User: A leucine on one helix of the target, a bacterial thioesterase domain-containing protein, sits among side chains from both helices of this minibinder.

Target: MNFPQDQVQELKRLFSDVSYAADGGYDYFLIRNVTLAKPCIPETTDVLLCPNAREGYNSRLYFPNQIQCEKQLNWNGTTFIFDRQWHAFSWQLQPLERRLAQMVASHLRGFTS

Starting binder: QKLSVKELRKLFQYFIQNFPFPFDGSGNSNEDDDDDDLFGKSKESDKLLDKIIDLFAKLIEKAEKEEKQ

Backbone model:
Amino acid sequence: MNFPQDQVQELKRLFSDVSYAADGGYDYFLIRNVTLAKPCIPETTDVLLCPNAREGYNSRLYFPNQIQCEKQLNWNGTTFIFDRQWHAFSWQLQPLERRLAQMVASHLRGFTS
Amino acid sequence: QKLSVKELRKLFQYFIQNFPFPFDGSGNSNEDDDDDDLFGKSKESDKLLDKIIDLFAKLIEKAEKEEKQ
Repeated sequence: MNFPQDQVQELKRLFSDVSYAADGGYDYFLIRNVTLAKPCIPETTDVLLCPNAREGYNSRLYFPNQIQCEKQLNWNGTTFIFDRQWHAFSWQLQPLERRLAQMVASHLRGFTS
Repeated sequence: QKLSVKELRKLFQYFIQNFPFPFDGSGNSNEDDDDDDLFGKSKESDKLLDKIIDLFAKLIEKAEKEEKQ
């Protein structure tokens, strides 16, 4: 794992269950049981953060299934990671330096913005 | 009155999704009469998010110590 320990510890402090693994040349942080702002269905979900640039995005947050919410999201990412399909919606962050926790938080705002 | 670590994490996650930051990412565009500097506005939002993260990280650290004695 090539991420600063302080960033990983920060992420683990703010989220209950964080693990790291690599797949297909990319880094992933699995974060279990993340709370989603209402009205989302389901109200909680696991998420998979890829902090690497891919698919035309500077970073990407993946979900096990598409999430039903009030916002009309463009679910334009279906990617096979760790032997299953994951889903991502279109959400481009400006190319700023971000810590892992900032990156996840910025992606989660895509549901409510 | 005291929030647990789990409750503080949930509150943080809910809070950052509802807080009115100056700029959102690209996929939820502003009104067409706003052509401000997206890069600069994203920096302002990241600064606010950094402060919120620091606050909650400290609150959670304290709660962790109290739960462990």

How should I read edits to it?

Expert: Structures and changes in binding are all predictions, with nothing measured. Each candidate is compared with the parent, the best design so far. Edited residues are the binder's, and the residues they contact, including that leucine, L14, are the target's.

User: What do R9→E, I16→V and L49→M do? In the first helix, R9 hydrogen-bonds to the K12 and R13 backbone, and I16 touches A105 and L108. In the second, L49 meets Q102 and A105.

Expert: They are predicted to be neutral, so the parent stays. E9 loses those hydrogen bonds, while V16 and M49 still reach A105. The lost contacts seem dispensable.

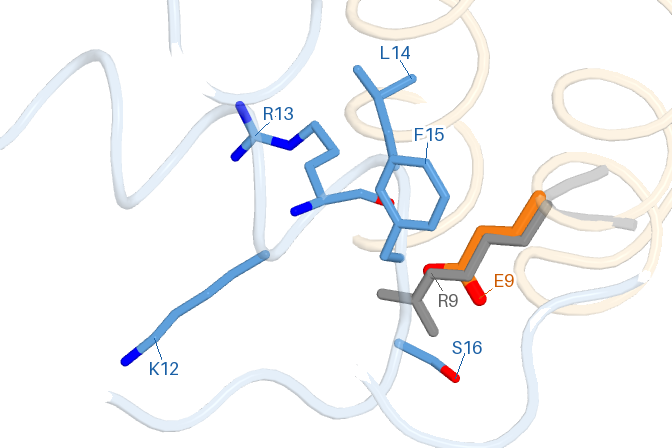
R9→E beside target K12 to S16, with the old side chain gray, the new orange and target residues blue. In every panel, a dashed line is a polar contact in that particular model; the description keeps to bonds found in a majority of the models.

User: And F12→S with K43→I? F12 rests on L14 and F15, and K43 on L96.

Expert: This candidate is less likely to bind, by the model. I43 keeps L96, but S12 only grazes L14, probably leaving a greasy patch uncovered.

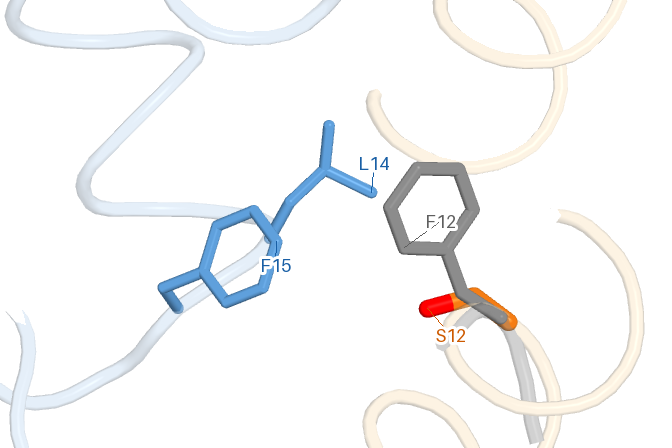
F12→S near target L14 and F15.

User: What about K43→N and E64→M? K43 lies against L96, and E64 brushes R13.

Expert: The pair is predicted to be tolerated, without gain. Neither new residue holds a contact, suggesting both positions are peripheral.

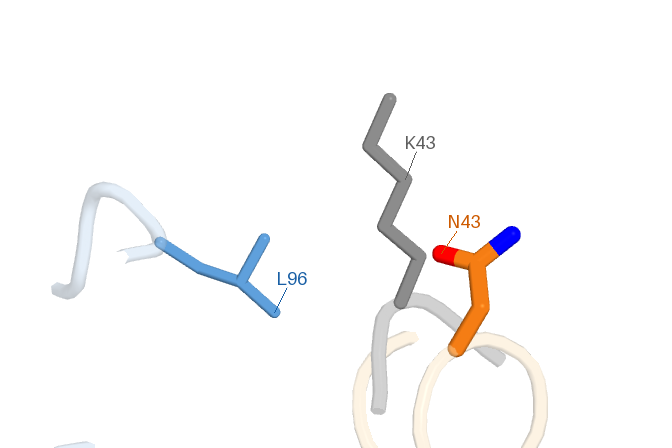
K43→N near target L96.

User: Consider I16→S, S26→E and S42→I. I16 covers A105 and L108, loop residue S26 bonds backbone to backbone with Q92, and S42 touches Q94.

Expert: The computed effect is neutral. S16 keeps only its backbone bond to R109, E26 shifts to W91, and I42 stays on Q94. New packing elsewhere may compensate.

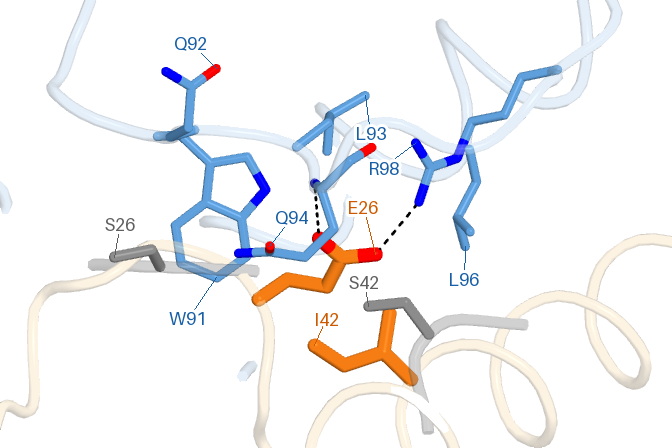
S26→E and S42→I among target W91, Q92, Q94 and L96.

User: How about Q17→N and S26→Q? Q17 hydrogen-bonds to the T35 and A37 backbone and touches L36 and L108, while S26 pairs with Q92.

Expert: By the model, binding is about as likely as before. The shorter amide keeps the T35 bond, perhaps enough here. Q26 retains the Q92 bond, which needs only backbone.

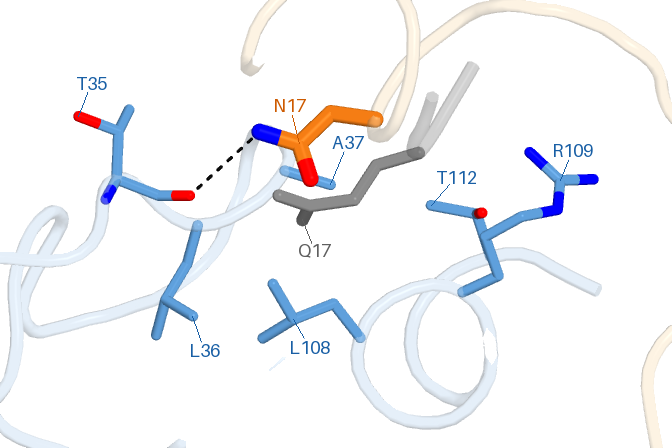
Q17→N beside target T35, L36, A37 and L108.

User: What if F12→R accompanies L49→N? These sit on L14 and F15, and on Q102 and A105, respectively.

Expert: That is predicted to be severely damaging. No reliable pose emerges, so the new contacts are unknown. Making two hydrophobic contacts polar is a plausible cause.

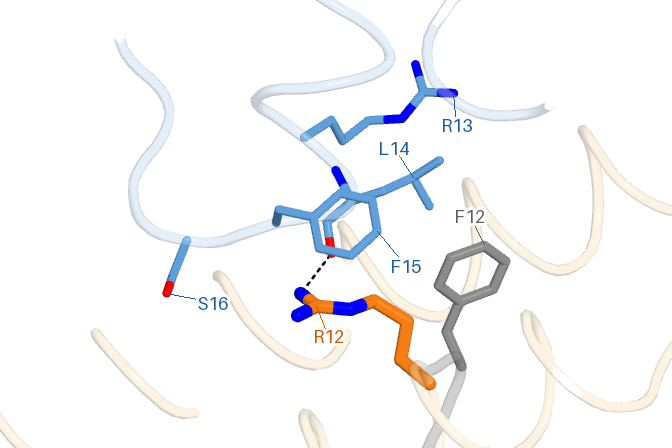
F12→R near target L14 and F15.

User: Take F12→I and Q17→F, changing the ring over L14 and F15 and the amide bonded to T35 and A37.

Expert: The result is computed to be strongly unfavorable. I12 misses F15. F17 adds packing against F111 and T112, but its ring cannot hydrogen-bond to the T35 and A37 backbone. Either loss could be responsible.

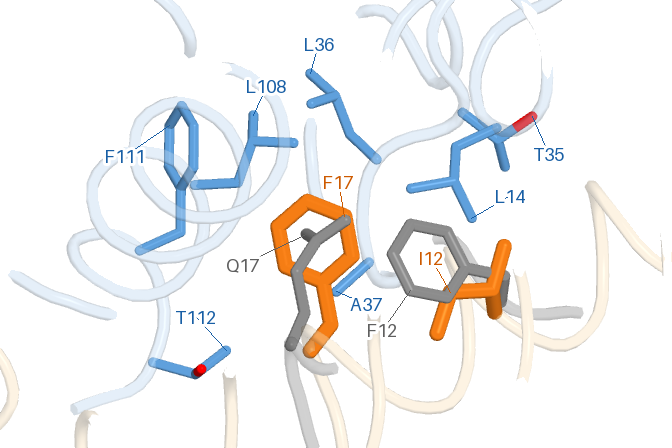
Q17→F and F12→I with target L14, T35, A37, F111 and T112.

User: What of F12→D, F23→E and S26→I? F12 covers L14 and F15, F23 skims Q94, and S26 bonds to Q92.

Expert: This candidate is far less likely to bind, by the model, and has no dependable pose. A charge against the hydrophobic patch may be costly, though the loop edits could contribute.

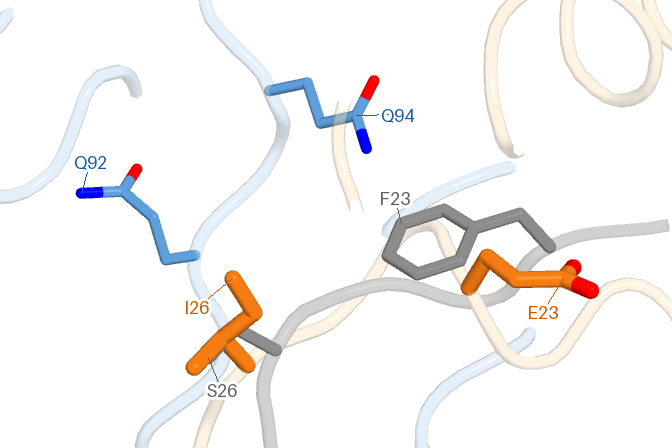
S26→I and F23→E near target Q92 and Q94.

User: And F12→W, F19→S and L49→G? F12 contacts L14 and F15, F19's backbone bonds to R109, and L49 touches Q102 and A105.

Expert: They are predicted to be deleterious. W12 keeps both partners and adds A105, and S19 keeps the bond. Glycine loses the packing and may loosen the helix, so tryptophan cannot be blamed alone.

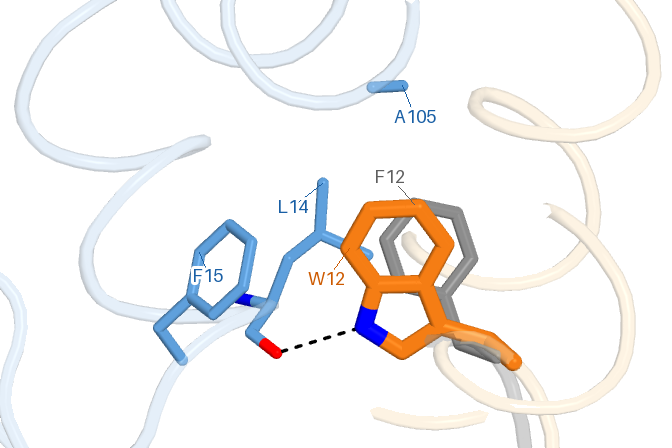
F12→W with target L14, F15 and A105.

User: What happens with Y14→I and F19→I? Y14 leans on A37, and F19 meets R109 through its backbone.

Expert: The pair is predicted to be beneficial and becomes the parent. I14 packs against T35 instead, while I19 preserves the R109 bond. A compact side chain may fit this target loop better, but neither edit is isolated.

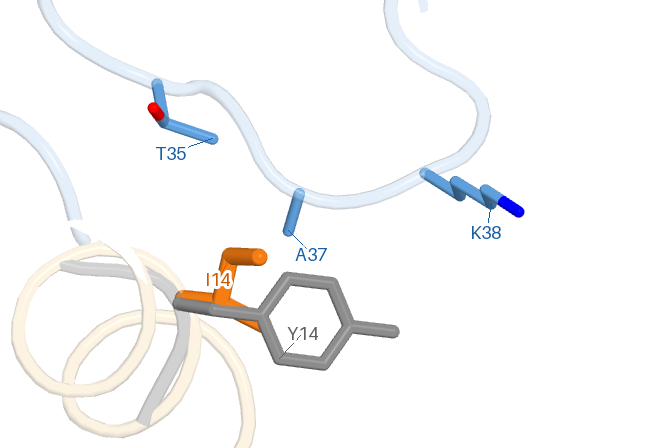
Y14→I beside target T35, A37 and K38.

User: How do N18→H and D46→L fare? N18 grazes A37, and D46, in the second helix, forms a salt bridge with R98.

Expert: Together they are computed to be neutral and are not kept. H18 touches A37, and L46 lies against L96, R98 and Q102, perhaps making up for the salt bridge.

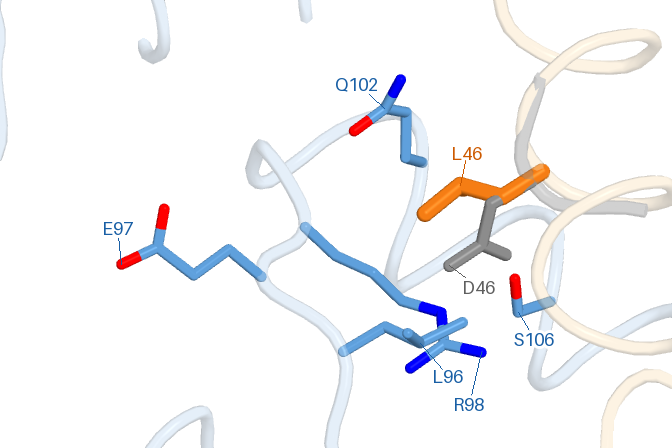
D46→L among target L96, R98 and Q102.

User: What about F23→V, N28→A and L38→V? F23 and L38 hardly reach Q94, and N28 brushes S90.

Expert: They are predicted to be tolerated, no more. V38 touches Q94 and the others make no lasting contact, so there was probably little to lose.

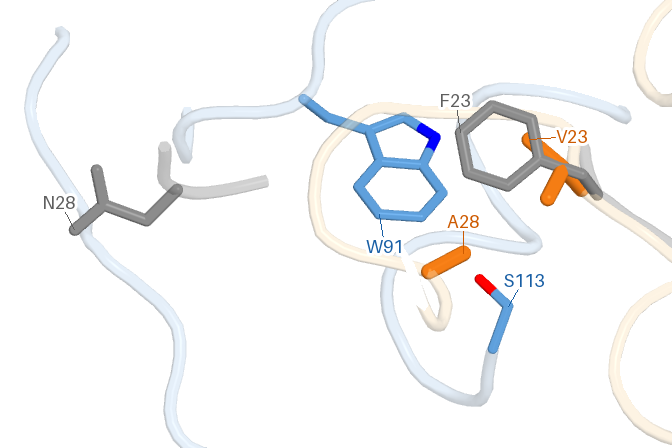
N28→A and F23→V near target W91 and S113, with the old binder laid onto the new pose.

User: Consider I16→V, F39→V and D54→H. I16 meets A105 and L108, F39 meets L96, and D54 pairs with R99 near the like-charged E10.

Expert: Predicted binding is essentially unchanged. Both valines pack less. H54 gives up an attraction and a repulsion, which may cancel.

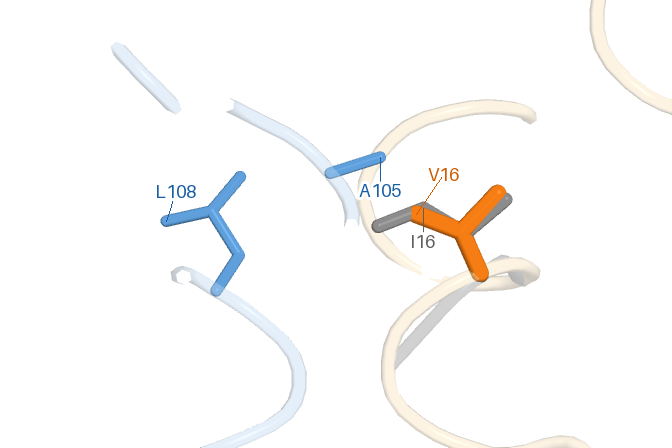
I16→V beside target A105 and L108.

User: And I14→L, Q17→N and F56→L? I14 touches T35, Q17 bonds to T35 and A37, and F56 skims target L14.

Expert: The model makes this candidate less likely to bind. The leucine at binder position 14 leaves T35, N17 loses the A37 bond, and L56 still only skims. Since Q17→N was tolerated earlier, weakening both neighbors together may be the problem.

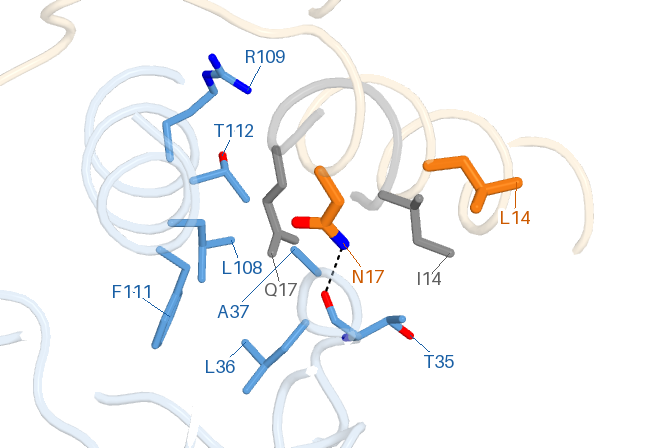
Q17→N and I14→L with target T35, L36 and A37.

User: What do R9→N, I53→Y and D54→Q do? R9 bonds to the K12 and R13 backbone, I53 nestles among E10, L14, A101 and Q102, and D54 pairs with R99.

Expert: They are predicted to be highly deleterious. N9 bonds to the R13 and L14 backbone, Y53 loses E10, and Q54 disengages. Positions 9 and 54 tolerated other edits, so tyrosine's bulk is a suspect.

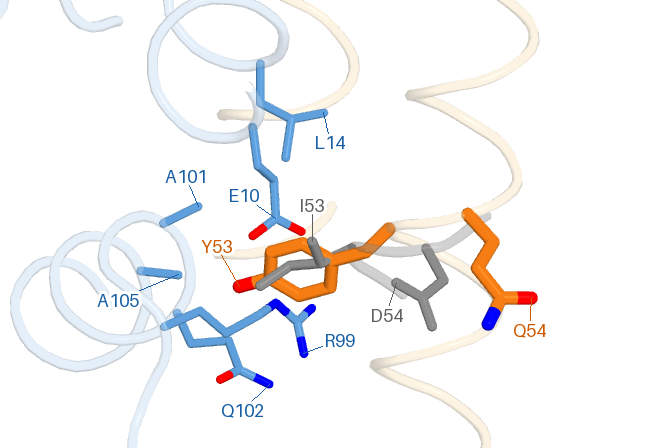
I53→Y and D54→Q with target E10, L14, R99, A101 and Q102.

User: How about V5→A, D33→V and D46→L? V5 and D33 have no stable contacts, and D46 pairs with R98.

Expert: This set is predicted to be advantageous and becomes the parent. L46 again meets L96, R98 and Q102, while A5 and V33 stay off the target. D46→L was neutral alongside N18→H, so the contacts alone do not explain the gain.

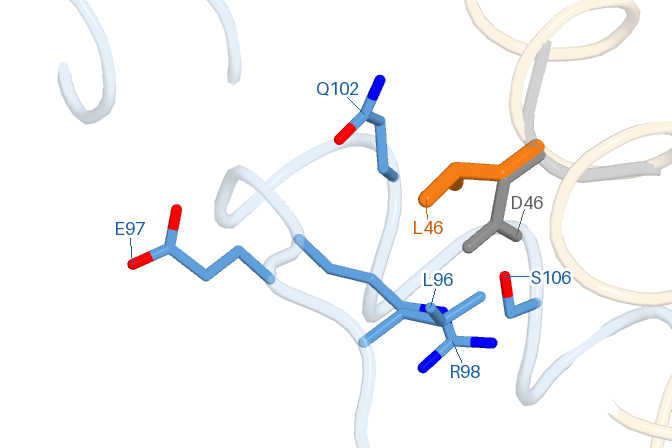
D46→L beside target L96, R98 and Q102.

User: What of N18→H, F23→G and N30→E? N18 grazes A37 and R109, F23 now rests on Q94, and N30 touches nothing steadily.

Expert: The combination is computed to be unfavorable. H18 meets A37, G23 makes a backbone bond to Q94, and E30 remains free. Binder I16 and D24 lose contacts with R109, possibly because glycine lets the loop rearrange.

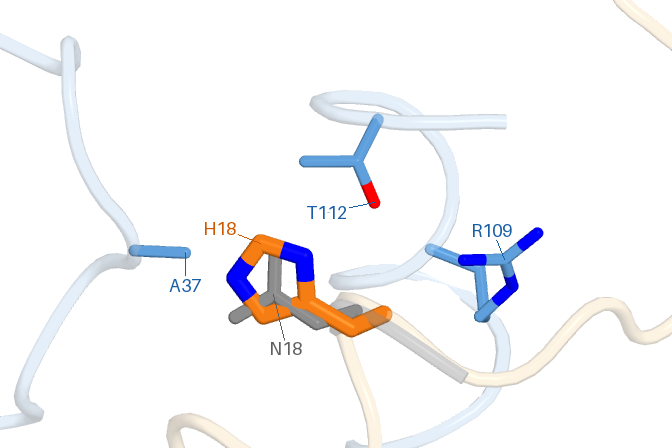
N18→H near target A37, R109 and T112.

User: And N30→E with F39→R? N30 is clear of the target, and F39 lies on L96.

Expert: The predicted effect is neutral, and the parent stays. E30 makes no steady contact, and R39 still touches L96, presumably through its aliphatic stem.

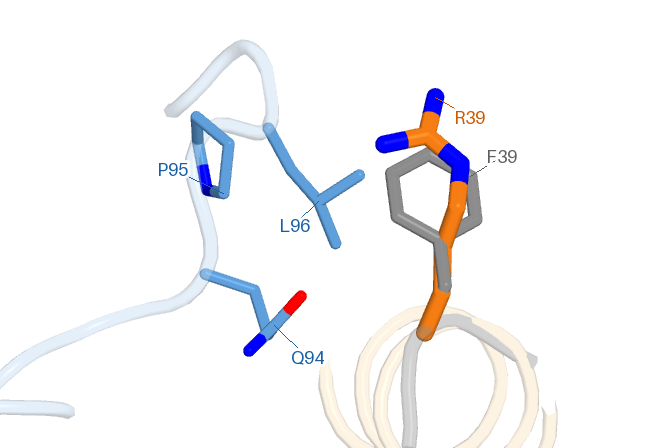
F39→R near target Q94, P95 and L96.

User: Which design is best, and what does this target want?

Expert: The best carries V5→A, Y14→I, F19→I, D33→V and D46→L. It is predicted to bind better than the start, with a confidently modelled interface.

Final binder: QKLSAKELRKLFQIFIQNIPFPFDGSGNSNEDVDDDDLFGKSKESLKLLDKIIDLFAKLIEKAEKEEKQ

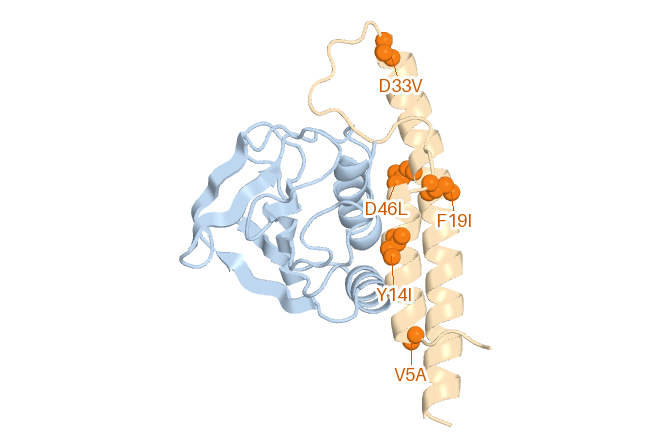
The final complex, target pale blue and binder pale orange, with changed side chains as orange spheres.

The predictions favor hydrophobic cover for target L14 and F15, with phenylalanine at binder position 12 and isoleucine at 53. They favor an amide at 17 for the target's T35 to A37 backbone, with isoleucine nearby at 14. Leucine at 46 suits L96 and R98, and a nonpolar side chain at 49 suits A105. Position 19 meets R109 through its backbone, while binder D24 supplies a salt bridge to it. Positions 16, 39 and 43 appear permissive.

They disfavor candidates with small or charged residues at 12, aromatic rings at 17 or 53, or glycine at 23 or 49. Every edit came with others, so these individual preferences remain inferences.